The target is the archaeal endoribonuclease Nob1.

Target sequence: MKKSEKLILDSVAFISGFPIEGECFTINEVINELKNMYTRTRAEIALSQGKLRILEPSRKEIEKVKRIAAKTGDLLNLSKTDIKLIALAHELNGTLITDDYDIQNVATVMKIKYRGIYERGIKEVFEWKNICKGCGKIFPLNYKGKCDVCGSELKKIAKRSKK

Starting binder sequence: QEIDLEKYSYDELFELLEAIMARIRELRERTPVGDDWYPPSDEEIADAQEMQRLQELFARVVREIRRERREREREEDQ

Predicted structure:
């Protein structure tokens, strides 16, 4: 069932290394922006494997996005590429992969699902704490000073979760 | 030392974004993965600080790319 979700990708998603798993879709303008050979090769492999398809939204869907973006006040902040990706997501009943607030605002009004790139892209879950060298008491990272139990110095400890 | 992104061309902004990601990938390869808490080395702490700066720069470059995309479209619609 993981492959039932259709993901709509902008250039930033490709560049950030967002995983191309299941059904992914984009438009020609996005592919043409990918100049780096590593990023372009990833996209080309995904195309050859059927995990990525290049589609164009219908004119009807594009005009719908424009009308809604005008009403929300977002139209001037959206490129033609943005409008086409939103339209494609609406047409396919897919999920936009974006961190852009203007796109998210329009998507919300149109009831289009979206997810941030940071969920797997560039954001690393790396947790920090302070620990007392003497007694092992744990303190928040922003705690200042020495251990309030034994007076010993604190040191940082870290944990990197798998994602 | 802030980078002046307005001096970058559209293609240069994409090159910068790719360079940022290449560095992020390099730093990720150096950082241990696991569920246990551990005392990081000074180098690991410095890498985490660099990672944060790169993520902030990434976000800035993305915003500039979006701004340039809109400007290029306006110039094409004359």
């Amino acid at each position: 069932m993981k492959k039932s979700e259709k993901l709509i990708l902008d250039s930033v998603a490709f560049i950030s290394g967002f995983p191309i798993e299941g059904e992914c879709f984009t438009i020609n303008e996005v592919i043409n922006e990918l100049k780096n050979m590593y990023t372009r090769t990833r996209a080309e492999i995904a195309l050859s494997q059927g995990k990525l398809r290049i589609l164009e939204p219908s004119r009807k869907e594009i005009e719908k996005v424009k009308r809604i973006a005008a009403k929300t006040g977002d139209l001037l902040n959206l490129s033609k590429t943005d409008i086409k990706l939103i339209a494609l997501a609406h047409e396919l009943n897919g999920t936009l992969i974006t961190d852009d607030y203007d796109i998210q605002n329009v998507a919300t009004v149109m009831k289009i699902k979206y997810r941030g790139i940071y969920e797997r892209g560039i954001k690393e879950v790396f947790e920090w704490k302070n620990i007392c060298k003497g007694c092992g008491k744990i303190f928040p990272l922003n705690y200042k000073g020495k251990c309030d139990v034994c007076g010993s110095e604190l040191k940082k400890i870290a944990k990197r979760s798998k994602k | 030392q802030e980078i002046d992104l307005e001096k970058y061309s559209y293609d240069e902004l994409f090159e910068l974004l790719e360079a940022i990601m290449a560095r992020i990938r390099e730093l990720r390869e150096r950082t241990p993965v696991g569920d246990d808490w551990y005392p990081p080395s000074d180098e690991e702490i410095a890498d985490a600080q660099e990672m944060q700066r790169l993520q902030e720069l990434f976000a800035r470059v993305v915003r500039e790319i979006r701004r340039e995309r809109r400007e290029r479209e306006r110039e094409e619609d004359q």

Every structure and every effect on binding described here comes from computational prediction, not from measurement at the bench.

## Design 1

We begin with E73D, and the predicted consequence for complex formation is a gain. In the binder's second helix, Asp73 does what glutamate did, resting against the target's Ser79 and Lys80 and hydrogen bonding to the Lys80 backbone. Nearby, binder Glu76 gains a salt bridge to that lysine, so the shorter acid may let this region settle more favorably. We keep the swap.

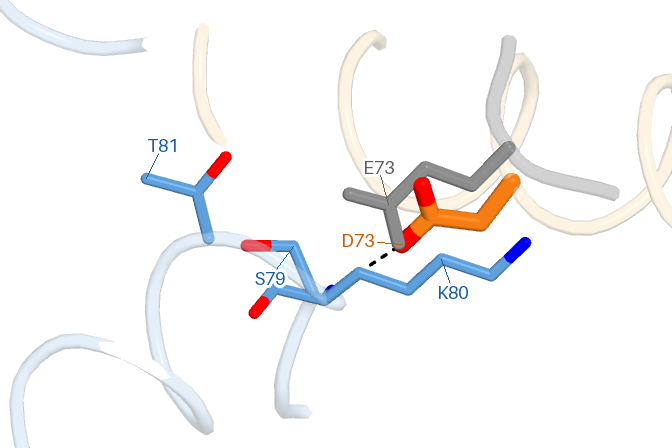
E73D beside target Ser79, Lys80 and Thr81, with the old side chain gray, the new one orange and target residues blue. These views use one predicted model apiece and draw its polar contacts as dashes; the text follows the consensus of the predictions, so the two can differ.

## Design 2

The W37E+P40Y+R66M variant is predicted to bind more avidly than the best design so far. In the binder's loop, Glu37 trades tryptophan's broad contact for a salt bridge to target Lys129, while Tyr40 adds contact with target Phe126 and a backbone hydrogen bond to Lys156. In the second helix, Met66 gives up arginine's salt bridges but still touches target Asp100. We cannot divide the credit, and all three go forward.

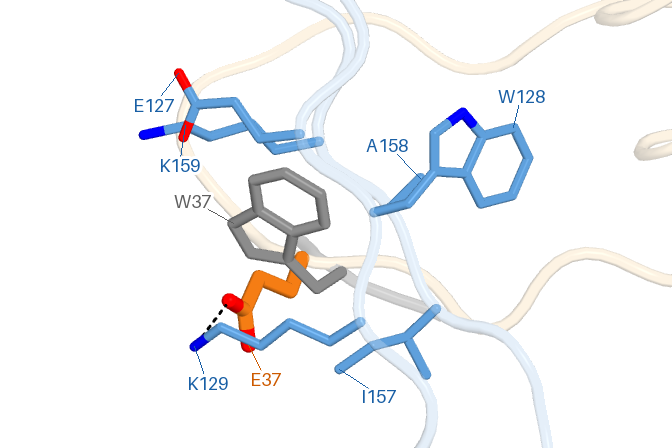
W37E near target Trp128, Lys129 and Ile157.

## Design 3

Relative to the best design so far, Y10E+V33H greatly weakens the predicted association. Tyr10, in the binder's first helix, was hydrogen bonding to target Glu33, and loop residue Val33 lay against target Arg160 and Lys162. No reliable complex emerges now. Placing an acid beside Glu33 could cause repulsion, though either swap may be responsible.

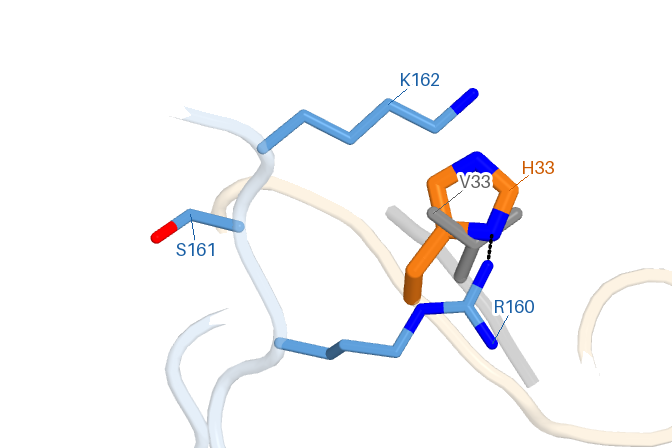
V33H near target Arg160, Ser161 and Lys162.

## Design 4

Now, when it comes to D73N, predicted binding gets much worse. Asparagine is about the size of aspartate but neutral. It still touches target Ser79, yet loses Lys80, backbone hydrogen bond included, which suggests that the negative charge matters here.

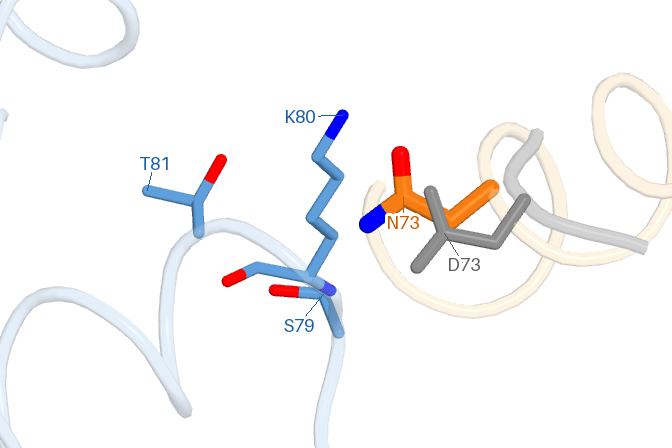
D73N beside target Ser79, Lys80 and Thr81.

## Design 5

With R25W+T31E+R69I, modelled engagement is sharply reduced. Binder Arg25 was lying against target Tyr38, and Thr31 was hydrogen bonding to target Arg160. Arg69, in the second helix, formed salt bridges with the target's Asp10, Glu33 and Asp82, which isoleucine cannot do. That is a plausible culprit, but the variant has no dependable placement to inspect.

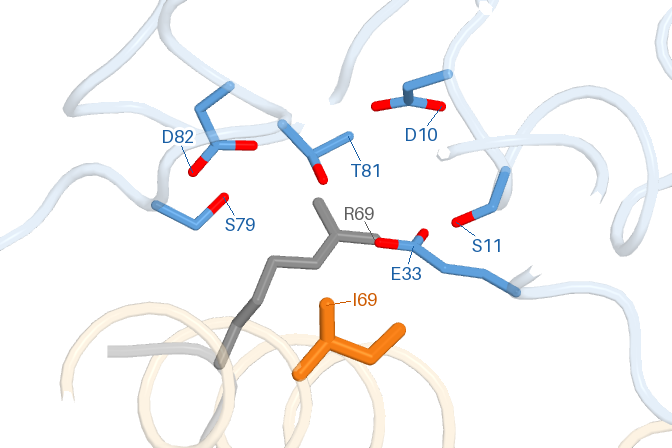
R69I near target Asp10, Glu33 and Asp82.

## Design 6

On the matter of E37Q+Y40M, predicted binding suffers. Gln37 stays beside target Lys129 without the salt bridge. Met40 retains target Ala158 but loses tyrosine's contacts with Phe126 and Trp128, along with the backbone bond to Lys156. Other backbone bonds from the binder's loop disappear too, so the pair seems to loosen it.

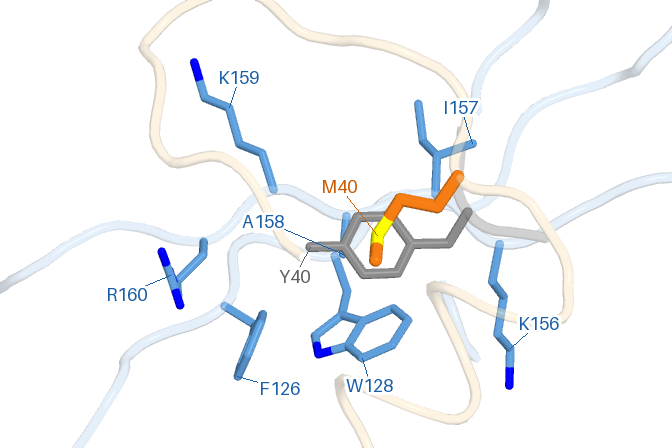
Y40M near target Phe126, Trp128, Lys156 and Ala158.

## Design 7

Next is V33D, which makes no real difference to predicted complex formation. Valine's contacts with target Arg160 and Lys162 give way to a salt bridge with Arg160. An exposed charge pair competes with water, which may explain the even exchange. Val33 stays.

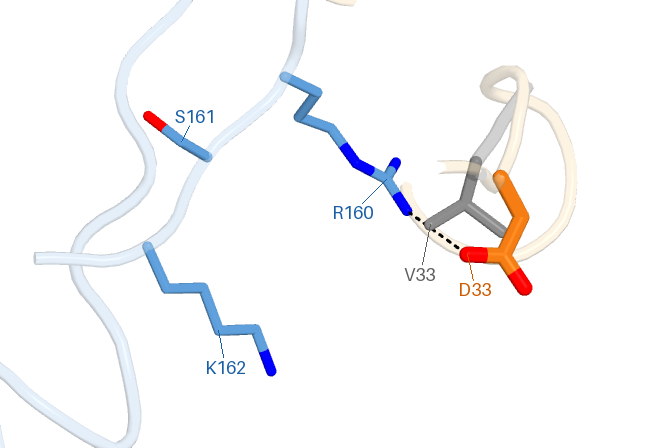
V33D beside target Arg160 and Lys162.

## Design 8

The D73H variant is expected to bind far less avidly than the best design so far. Histidine shifts toward target Leu78, bonding to its backbone and abandoning Lys80. Like asparagine, it lacks the negative charge and loses the lysine, strengthening the case for an acid.

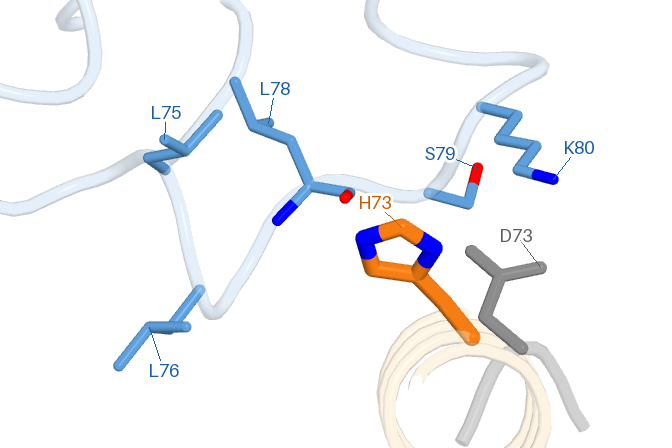
D73H near target Leu78, Ser79 and Lys80.

## Design 9

R69L severely weakens the modelled association, leaving no trustworthy arrangement of the two proteins. This time the swap stands alone. Leucine offers neither charge nor side-chain hydrogen bonds to the target's Asp10, Glu33 and Asp82, so we can infer that Arg69 is an anchor.

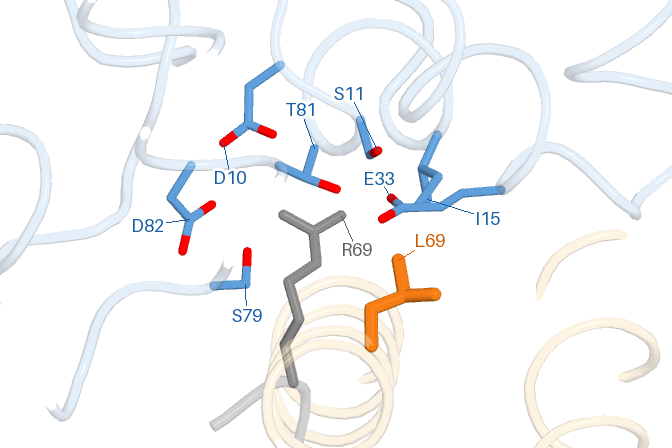
R69L near target Asp10, Glu33 and Asp82.

## Design 10

With Y38V+F58I, predicted binding gets much worse. Loop residue Val38 preserves the backbone bond to target Ala158. In the second helix, Phe58 was nestled against target Val12, Ser16 and Ile122, whereas isoleucine only grazes Tyr118. The vacated, largely hydrophobic patch looks the likelier cause, though the swaps are not separated.

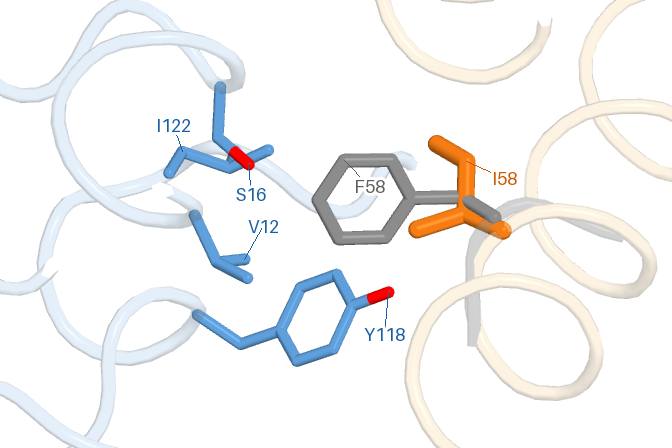
F58I near target Val12, Ser16, Tyr118 and Ile122.

## Design 11

For E37F, computed engagement is comparable to the best design so far. Phenylalanine forfeits the salt bridge to target Lys129 but spreads onto Glu127, Ala158 and Lys159, much as the original tryptophan did. Apparently surface contact can substitute for charge here. Glu37 stays.

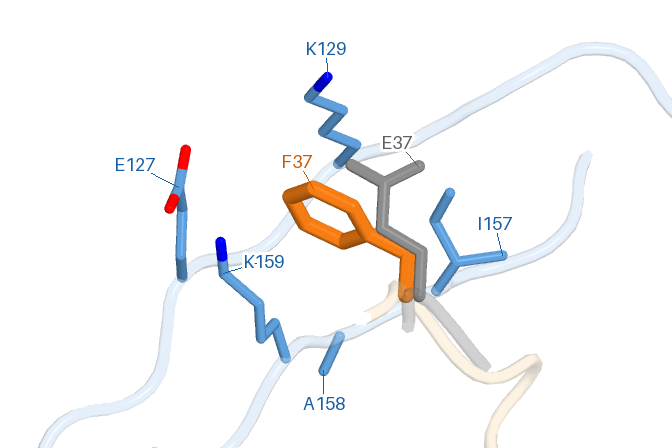
E37F near target Glu127, Lys129, Ile157 and Lys159.

## Design 12

As for T31W+Y38W+Q55L, predicted binding suffers badly. Trp31 reaches target Phe126 but loses threonine's hydrogen bonds to Arg160, and Trp38 loses the backbone bond to target Ala158. In the second helix, Leu55 cannot reproduce glutamine's bonds to the backbone of target Ile122 and Glu124. Added hydrophobic bulk seems a poor replacement for this polar network.

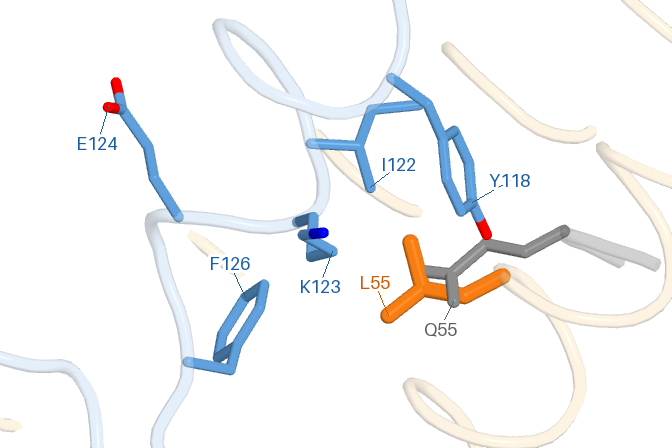
Q55L near target Ile122, Lys123 and Glu124.

## Design 13

The predicted consequence of R69N+R70M is a large loss, with no convincing complex. Asn69 is short and neutral where arginine met the target's acids. Met70 replaces an arginine that lay along target Asn77, Leu78 and Ser79 and bonded to the Asn77 backbone. Losing Arg69 could be explanation enough.

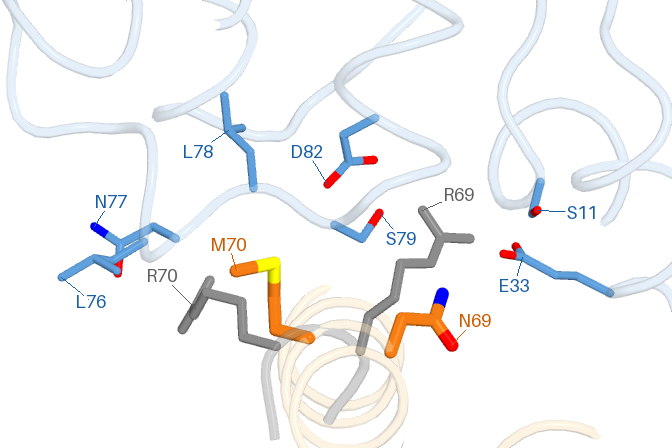
R69N+R70M near target Glu33, Asn77, Ser79 and Asp82.

## Design 14

The F58M variant is predicted to bind far less avidly, and its position on the target becomes uncertain. Methionine is hydrophobic but flexible and slimmer than phenylalanine. Together with the isoleucine result, this suggests that the patch around target Val12 and Ile122 favors a broad ring.

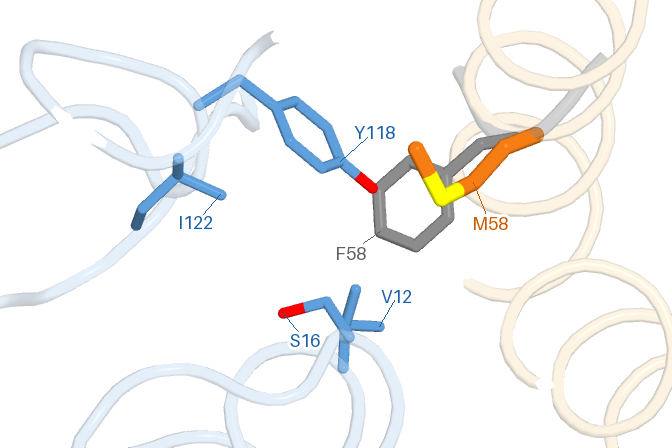
F58M near target Val12, Ser16 and Ile122.

## Design 15

Relative to the best design so far, R70S weakens the predicted association. Serine still touches target Asn77 but loses the bond to its backbone and the contacts with Leu78 and Ser79. Arginine's reach appears useful, though the penalty is milder than for replacing its neighbor, Arg69.

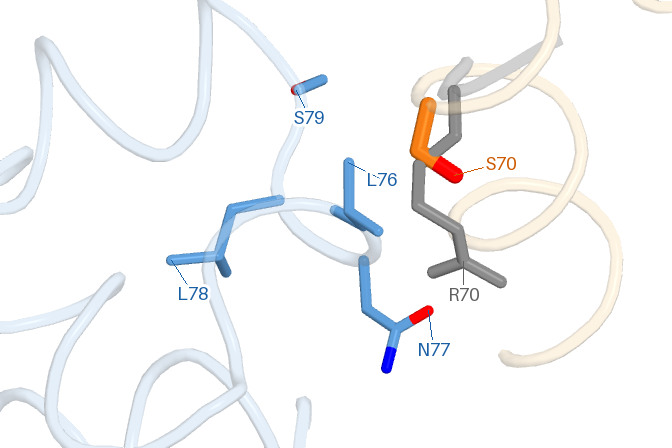
R70S beside target Asn77, Leu78 and Ser79.

## Design 16

When it comes to E37K+R69Q, predicted binding gets much worse, and no reliable docking remains. Lys37 puts a positive charge where glutamate paired with target Lys129. Gln69 is polar but cannot form salt bridges with the target's acids. Either may hurt, and every design lacking Arg69 has fared this way.

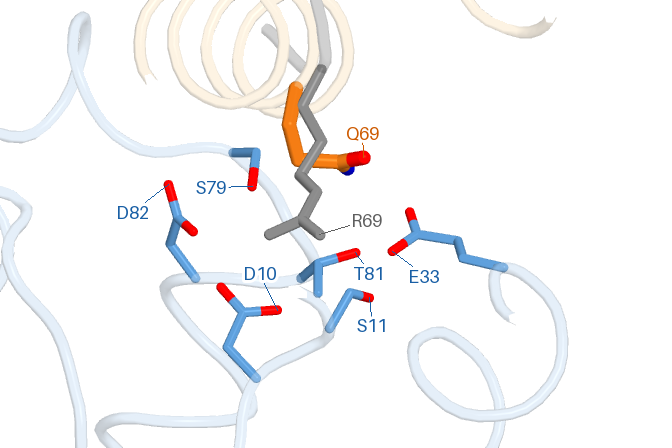
R69Q, laid onto the earlier design's pose, near target Asp10, Glu33 and Asp82.

## Design 17

With F14L, modelled engagement improves. In the binder's first helix, leucine keeps phenylalanine's contact with target Glu33 but lets go of Ser11 and Ile15. Binder Leu17 now reaches target Val12, while Phe58 shifts from Val12 toward Tyr118. The helices may settle differently, but the contacts do not clearly explain the gain. We keep Leu14.

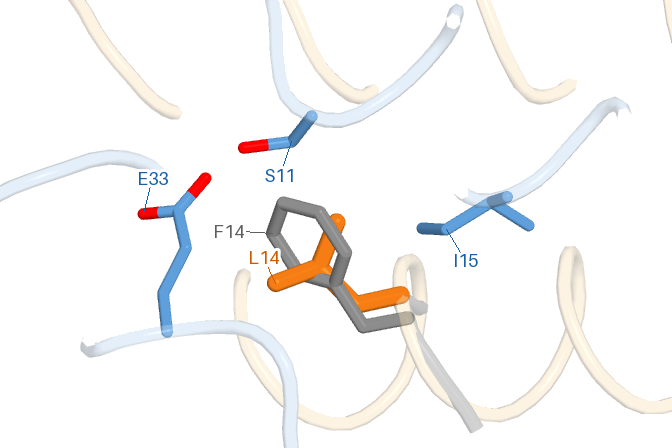
F14L near target Ser11, Ile15 and Glu33.

## Design 18

On the matter of T31V+F58W, predicted binding improves. Val31 exchanges hydrogen bonds to target Arg160 for contact with Phe126. Trp58 keeps phenylalanine's contacts with target Ser16, Tyr118 and Ile122, adds Val12 and Ile117, and hydrogen bonds to Ser16. Binder Glu37 also switches partners, from target Lys129 to Lys155. The larger ring fits our reading of this patch, although neither swap is isolated. Both are kept.

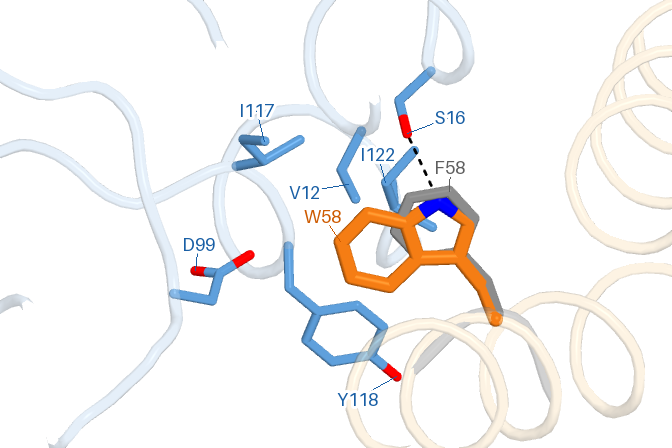
F58W near target Val12, Ser16, Ile117, Tyr118 and Ile122.

## What Nob1 wants from a binder

The best design overall carries F14L+T31V+W37E+P40Y+F58W+R66M+E73D. It has a confidently modelled interface and is predicted to bind far better than the starting design.

Final binder sequence: QEIDLEKYSYDELLELLEAIMARIRELRERVPVGDDEYPYSDEEIADAQEMQRLQELWARVVREIMRERRERDREEDQ

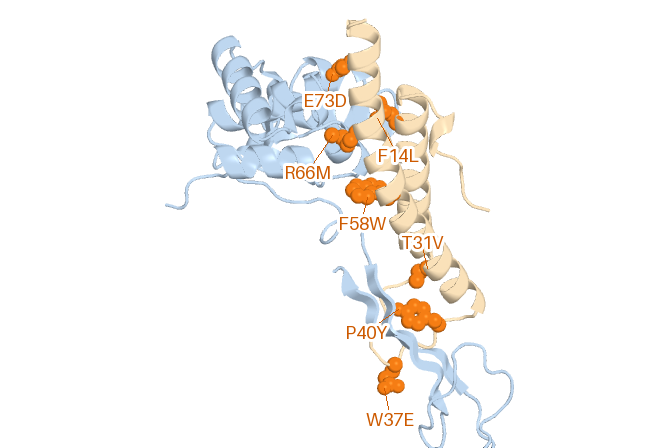
The whole final complex, with the target pale blue, the binder pale orange and side chains that differ from the start as orange spheres.

The predictions most clearly favor three features in the binder's second helix: arginine at 69 facing the target's acids, a short acid at 73 beside target Lys80, and a large aromatic at 58 against target Val12, Ser16 and Ile122. Binder Arg70 adds support along the target's Asn77 loop, and leucine is preferred to phenylalanine at 14 in the first helix.

Evidence from combined swaps more tentatively favors keeping binder Tyr10, Tyr40 and Gln55, with their hydrogen bonds to the target. The binder's loop has some latitude, accepting valine or aspartate at 33 and glutamate or phenylalanine at 37.

What the predictions discourage is removing the charge at binder position 69 or 73, replacing the ring at 58 with an aliphatic side chain, or shortening Arg70 to serine.